# Minibinder variants against an SDR family NAD(P)-dependent oxidoreductase from Pseudomonadota

Target, the SDR family oxidoreductase (possibly one domain of it): MKQVIVITGASSGFGALTARALARAGNIVYASMRETKGRNVPQATAVRSYATEYSVDLHPLELDVSSPESVDAGIASIISECGRLDVVIHNAGHMPH

Starting minibinder, the first working design: QNASSRLYRFKLIDLAAIRRSLPADVSGEEFIRRVREVIEAAEAVESPDEKAEIMEFFRESAQ

Modelled complex:
């Protein structure tokens, strides 16, 4: 069964790896990150390029886990586009400094 | 067929916790295999307010 998945902190590293792998498995995946129209434009572009190259449902999504408004908007977008959200994978927001 | 309440059913997965449970030199392939196992085994949460549940998860996982 195809699932709708959002992953926080998915601009690079293990988050990006996980988003791509789950999309390759046949899921609809939102690879979320901050500043998709700012500092993370290259990373958001990479997500779209990967989706096109491999013909998978992988989408960049603006989502700042520290902002309730951003989370609300991001979740609303997913529900509007897909009608459901099945899995939330948290990777962002670890700030030990 | 009685969908009188809006209960959202979804799984909450802490990727950092999964990473911490594995050896530092784990391969990407093995890491993904474990992630998929954890997702499959996880129990879904049911909530009338998915946004609030997700925000609480993020706050608890910010440690």
């Amino acid at each position: 069964m195809k699932q709708v998945i959002v992953i926080t902190g998915a601009s690079s590293g293990f988050g990006a790896l996980t988003a791509r792998a789950l999309a390759r498995a046949g899921n609809i995946v939102y690879a979320s990150m901050r500043e998709t129209k700012g500092r993370n434009v290259p990373q958001a572009t990479a997500v779209r390029s990967y989706a096109t190259e491999y013909s998978v449902d992988l989408h960049p999504l603006e989502l700042d886990v520290s902002s309730p408004e951003s989370v609300d908007a991001g979740i609303a977008s997913i529900i509007s586009e897909c009608g459901r959200l099945d899995v939330v994978i948290h990777n962002a927001g670890h700030m030990p400094h | 067929q009685n969908a009188s309440s809006r209960l959202y059913r979804f799984k909450l997965i802490d990727l950092a916790a999964i990473r911490r449970s594995l050896p530092a030199d784990v391969s990407g392939e093995e890491f993904i295999r474990r992630v998929r196992e954890v997702i499959e085994a996880a129990e879904a949460v049911e909530s009338p307010d998915e946004k609030a549940e997700i925000m609480e998860f993020f706050r608890e996982s910010a440690q």

The structures, contacts and binding effects on this page are all computational predictions; none of them was measured in an experiment.

1. This variant carried L12V, on strand 1 of the binder. Binding by the L12V variant was predicted to trail that of the working design by a wide margin. In the working design, L12 packed against V88 of the target, on the strand that runs alongside the binder's own. V12 made only slight contact there. Binder F10 picked up a contact with V88, while E50, on helix 3, lost its contact with target I75. Valine is hydrophobic too, but shorter than leucine, so the likely problem was reach: the side chain no longer filled the space next to V88. L12 was kept.

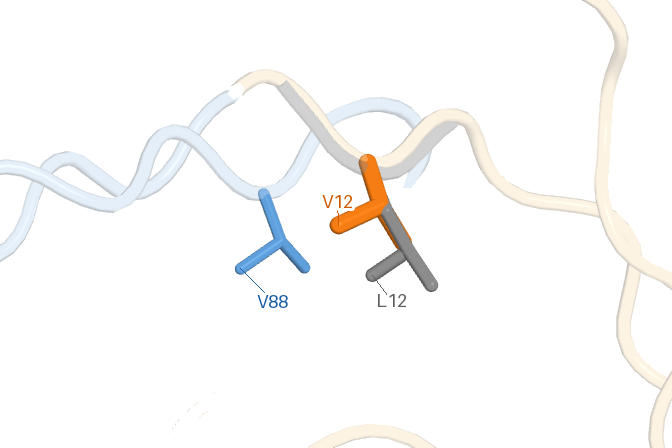
Close-up of L12V with target residue V88; the old side chain is gray, the new one orange and the target blue. Throughout, dashed lines are the polar contacts of just the one model drawn; the discussion ignores those that don't recur across predictions.

2. The next variant combined K11Y, on strand 1, with F31N, on helix 2. Under K11Y + F31N, binding to the target was predicted to be much worse. In the working design, the backbone of K11 hydrogen-bonded with the backbone of target D86 and V88, and its side chain lay against V87. F31 packed on target F14. The variant had no reliable predicted complex, so its new contacts can't be read. Asparagine is small and polar and can't replace an aromatic ring beside F14, which may have contributed, but the two changes were not separated. Neither was carried forward.

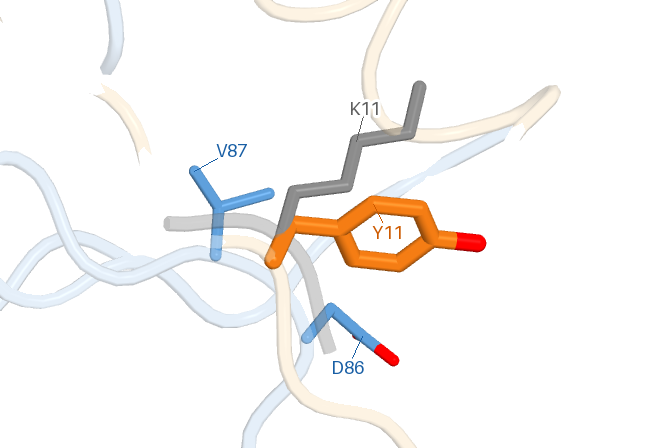
Close-up of K11Y with target residues D86 and V87.

3. F10N, also on strand 1, was made alone. Affinity of the binder for the target following F10N, with the working design as reference, was predicted to decrease. F10 had rested its ring against target D86. N10 instead used its side chain to hydrogen-bond to the backbone of L85, and binder F57 gained a contact with V88. The new hydrogen bond evidently didn't make up for the ring. A plausible reason is that asparagine offers much less nonpolar surface than phenylalanine. The working design kept F10.

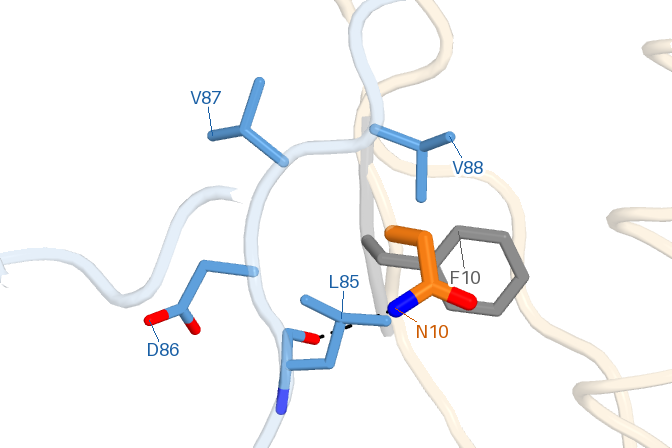
Close-up of F10N with target residues L85, D86, V87 and V88.

4. M55R changed a helix 3 residue that packed on target P68 and V71. Under M55R, affinity for the target was predicted to go up. R55 still packed on P68 and V71, and it added a salt bridge to D72. Binder K51 had held a salt bridge to D72 before; it gave that up and packed on I75 and A76 instead. F57 gained a contact with V88, while the K11 side chain lost its contact with V87. The likely benefit came from arginine's combination of a long chain, which could keep the nonpolar contacts, and a positive charge suited to acidic D72. M55R became part of the working design.

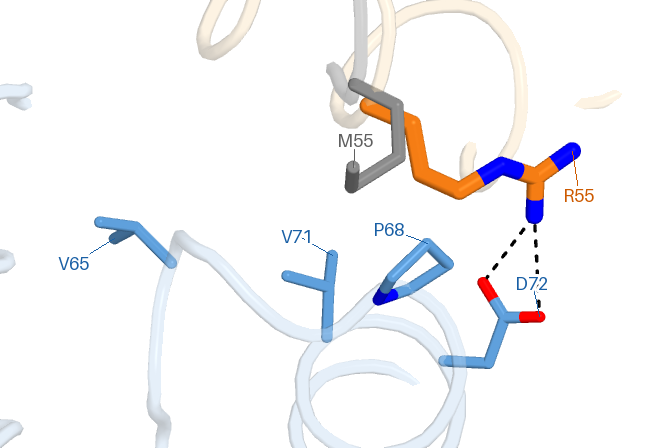
Close-up of M55R with target residues V65, P68, V71 and D72.

5. F58H, on helix 3, was paired with A62I, in the loop near the binder's C-terminus. Binding by the F58H + A62I variant was predicted to fall far short of that of the working design. F58 had packed on target T8, V65, V71, V88 and H90. H58 stayed against T8, V65 and H90 and formed a hydrogen bond with H90, but lost V71 and V88. F57 lost V88 as well. A62 had only grazed H90, and I62 only grazed G93 and H94. Histidine is smaller and more polar than phenylalanine, so it was probably a poorer match for the two valines, though A62I may have played a part. The working design was unchanged.

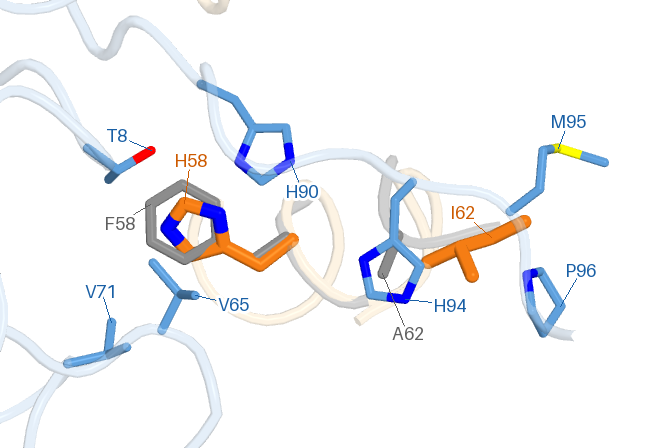
Close-up of F58H + A62I with target residues T8, V65, V71, H90, H94, M95 and P96.

6. G28D put an acidic side chain at the start of helix 2. Under G28D, binding to the target was predicted to be essentially unaffected. G28 had only grazed target L17; D28 packed on it, and nearby F31 gained a contact with L17 too. These extra contacts brought no predicted gain. An aspartate has little to offer a leucine, which may be why. G28 stayed in the working design.

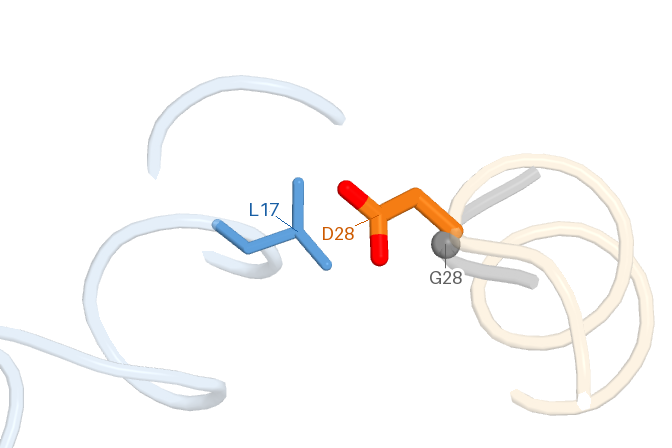
Close-up of G28D with target residue L17.

7. This variant joined K11E, on strand 1, to F57E, on helix 3. Affinity of the binder for the target following K11E + F57E, with the working design as reference, was predicted to decrease sharply. K11 had its backbone hydrogen bonds with D86 and V88, and F57 packed on V88 and H90. No trustworthy complex was predicted for the variant, so there are no new contacts to compare. Placing a negative charge at position 11, close to target D86, would be expected to cause repulsion, and F57E removed a hydrophobic ring as well. The pair can't be untangled, and both changes were dropped.

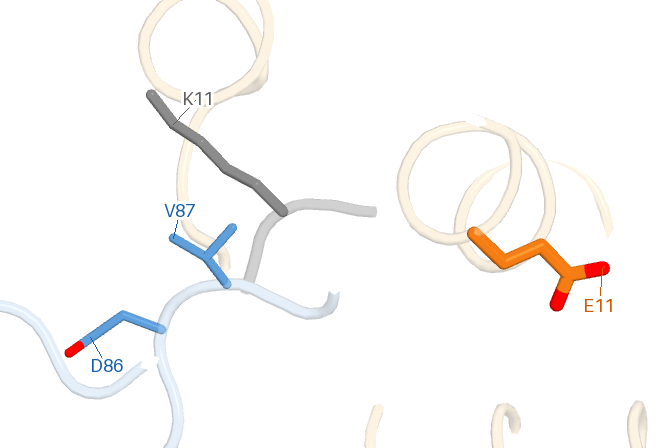
Close-up of K11E, laid onto the earlier design's pose, with target residues D86 and V87.

8. L12Q and F58L were tried together, one on strand 1 and the other on helix 3. Under L12Q + F58L, affinity for the target was predicted to go down. Q12 made only slight contact with V88, where L12 had packed. L58 kept T8, V71 and H90 but lost V65 and V88. The K11 side chain regained V87. Both changes reduced contact with V88: glutamine is polar, and leucine lacks the broad ring of phenylalanine. Either could account for the loss, and the variant doesn't say which. L12 and F58 were retained.

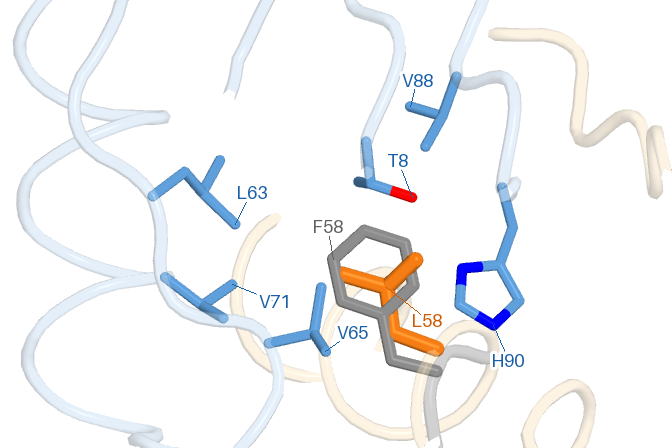
Close-up of F58L with target residues T8, L63, V65, V71, V88 and H90.

9. R6K, in the N-terminal loop, came with F31L, on helix 2. Binding by the R6K + F31L variant was predicted to be weaker than that of the working design. Position 6 had no steady target contact before or after. L31 still packed on F14, but neighboring I32 lost its contact with L17. Leucine is hydrophobic but not aromatic, so it may have been a less suitable partner for F14. That remains tentative, because R6K was present too. Neither change was adopted.

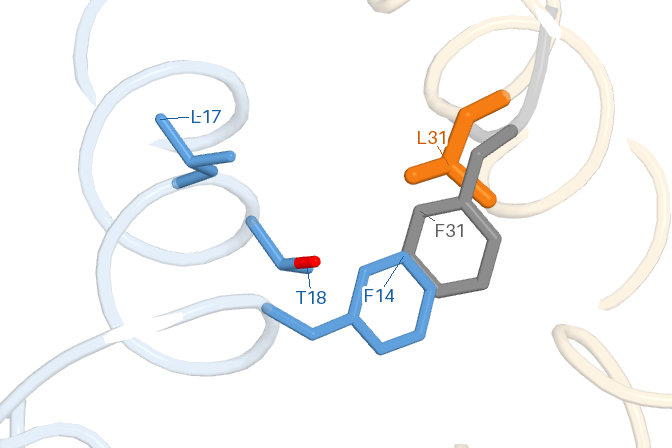
Close-up of F31L with target residues F14, L17 and T18.

10. K11M and I13M altered two positions on strand 1. Under K11M + I13M, binding to the target was predicted to be much worse. Both residues had paired with the target strand through their backbones, K11 with D86 and V88, I13 with V88 and H90. The I13 side chain also packed on I89. The variant gave no dependable complex, so it isn't known which of these contacts survived. Methionine at 11 removed a positive charge near D86, a possible cause, but I13M could equally have been responsible. K11 and I13 stayed.

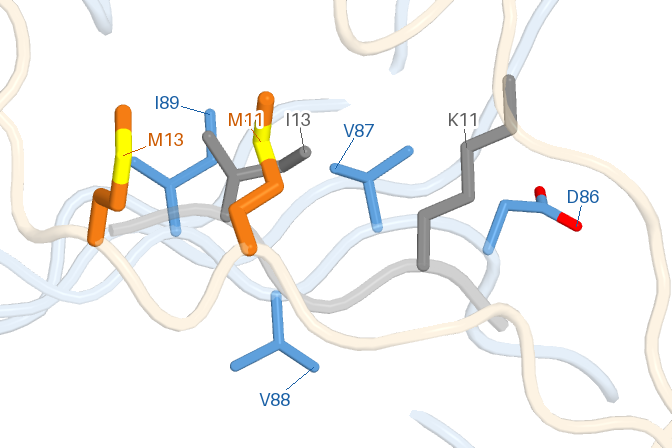
Close-up of K11M + I13M, laid onto the earlier design's pose, with target residues D86, V87, V88 and I89.

11. Y8F, on strand 1, was combined with E50P, near the start of helix 3. Affinity of the binder for the target following Y8F + E50P, with the working design as reference, was predicted to increase. Y8 had no steady contact with the target, whereas F8 packed on I79. E50 had packed on I75, and P50 only grazed I79. Without tyrosine's hydroxyl, the ring at position 8 was fully nonpolar, which plausibly suited I79. The share owed to each change is unknown. Both were carried forward, alongside M55R.

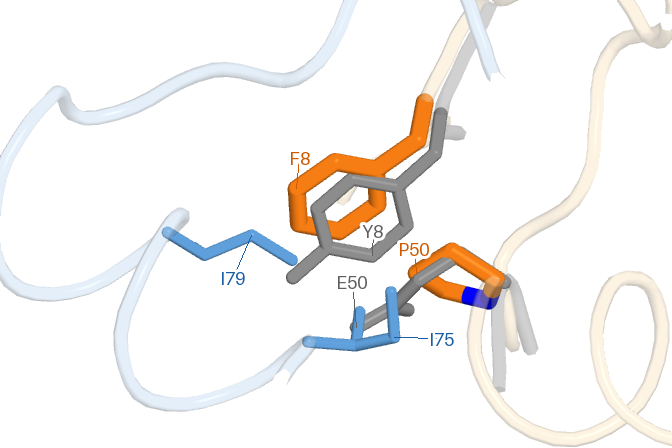
Close-up of Y8F + E50P with target residues I75 and I79.

12. I54L and F57M both fell on helix 3. Under I54L + F57M, affinity for the target was predicted to go down. L54 kept the contacts I54 had made with I75 and V88. F57 had packed on H90, but M57 only grazed V88. S61 gained a hydrogen bond to H90, while F58 lost V88. The loss of an aromatic ring beside H90 is the more visible difference, though I54L can't be ruled out as a contributor. The working design kept I54 and F57.

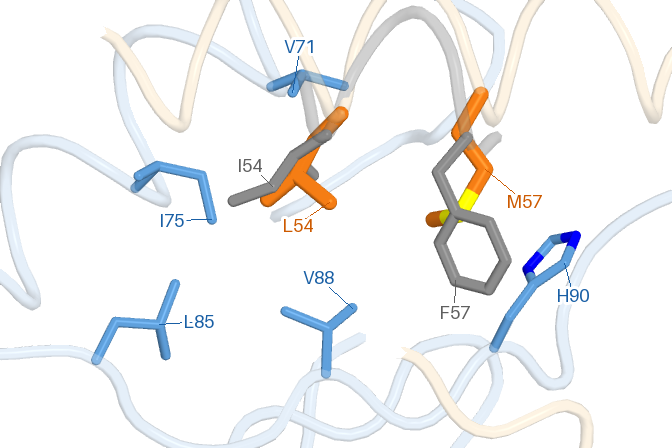
Close-up of I54L + F57M with target residues V71, I75, L85, V88 and H90.

13. G28D was made again, this time with S47T, in a short strand before helix 3. Binding by the G28D + S47T variant was predicted to resemble that of the working design. D28 packed on L17, as did F31, and F10 gained a contact with V88. Position 47 had no steady target contact with either residue. Serine and threonine are both small and hydroxylated, so little change would be expected there. Neither change was taken up.

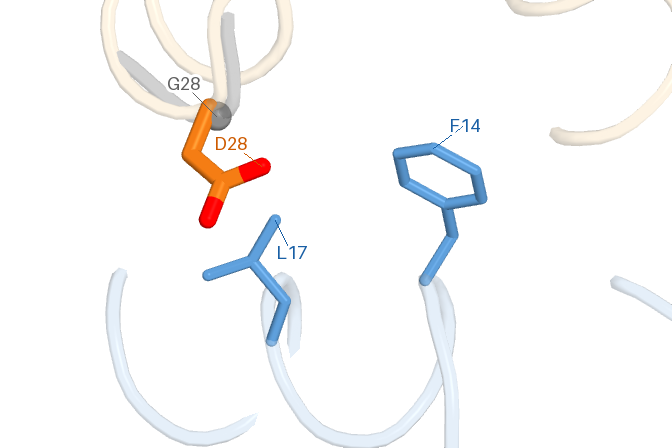
Close-up of G28D with target residues F14 and L17.

14. K51G stripped a side chain from helix 3. Under K51G, binding to the target was predicted to be about the same. K51 had packed on D72, I75 and A76, while G51 only grazed D72 and I75. P50 moved into contact with I75, which may have offset part of the loss. R55 was also still available to offer a positive charge to D72. K51 remained in the working design.

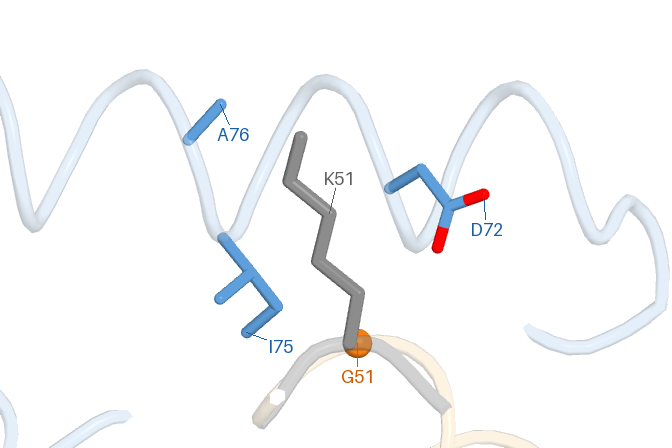
Close-up of K51G with target residues D72, I75 and A76.

15. N2P, in the N-terminal loop, was paired with E53A, on helix 3. Affinity of the binder for the target following N2P + E53A, with the working design as reference, was predicted to be maintained. Neither position had a steady target contact before or after, which fits the result. The working design was left as it was.

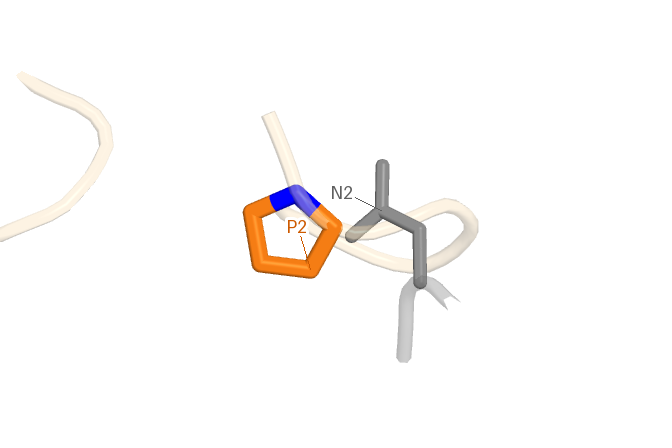
Close-up of N2P, with no target residue close enough to be drawn.

16. N2P was then combined with G28D. Under N2P + G28D, affinity for the target was predicted to hold steady. P2 again had no steady contact, and D28 again packed on L17 without a predicted benefit. Both original residues were kept.

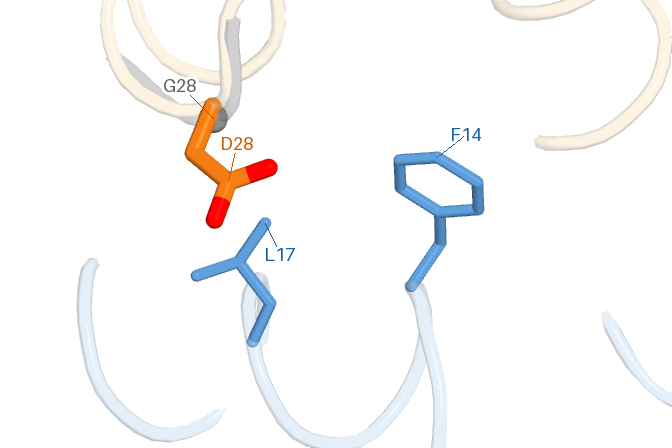
Close-up of G28D with target residues F14 and L17.

17. N2P also appeared with A16G, on helix 1. Binding by the N2P + A16G variant was predicted to be on a par with that of the working design. Position 16 only grazed H90, whether it was alanine or glycine, and position 2 remained clear of the target. With so little side chain involved, a neutral result is unsurprising. Neither change was carried forward.

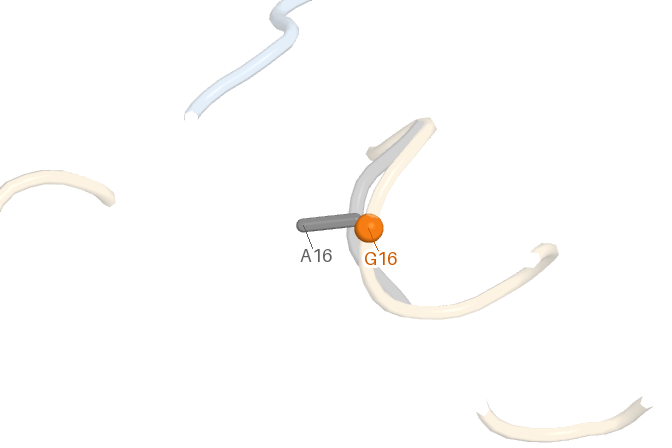
Close-up of A16G, with no target residue close enough to be drawn.

The best design overall was therefore the starting minibinder with M55R, Y8F and E50P. Its binding was predicted to be far better than that of the start.

Final design: QNASSRLFRFKLIDLAAIRRSLPADVSGEEFIRRVREVIEAAEAVESPDPKAEIREFFRESAQ

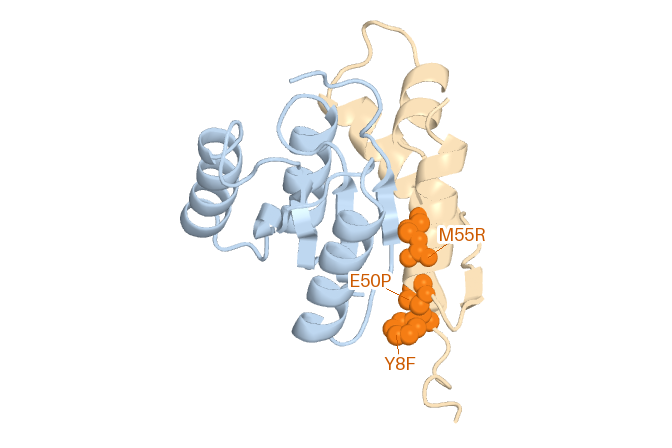
The whole final complex, with the target in pale blue, the binder in pale orange and the side chains that differ from the start as orange spheres.

**What this target wants from a binder**

The predictions favor a binder strand that pairs with the target strand around D86, V88 and H90. Position 12 should carry leucine, since valine alone was predicted to be much worse and glutamine also did poorly in a pair. Position 10 favors a large aromatic residue over asparagine. K11 is best left alone: tyrosine, glutamate and methionine all came out far worse, though each had a companion change. I13 deserves the same caution on thinner evidence.

On helix 3, the patch formed by T8, V65, V71, V88 and H90 favors phenylalanine at position 58. Histidine and leucine both lost contacts there, again in pairs. F57, beside H90, also looks worth keeping. On helix 2, phenylalanine at 31 appears to suit F14.

The clearest single gain was a long, positively charged side chain at position 55, able to reach D72 while still packing on P68 and V71. With that arginine in place, K51 seemed dispensable. A nonpolar ring at position 8, near I79, is promising, but its gain was shared with E50P.

The predictions advise against shortening or adding polarity to the hydrophobic side chains that face V88, and against acidic residues near D86. Positions 2, 16 and 28 tolerated the changes tried but offered no improvement, so extra contact with L17 from position 28 is not a useful goal in itself.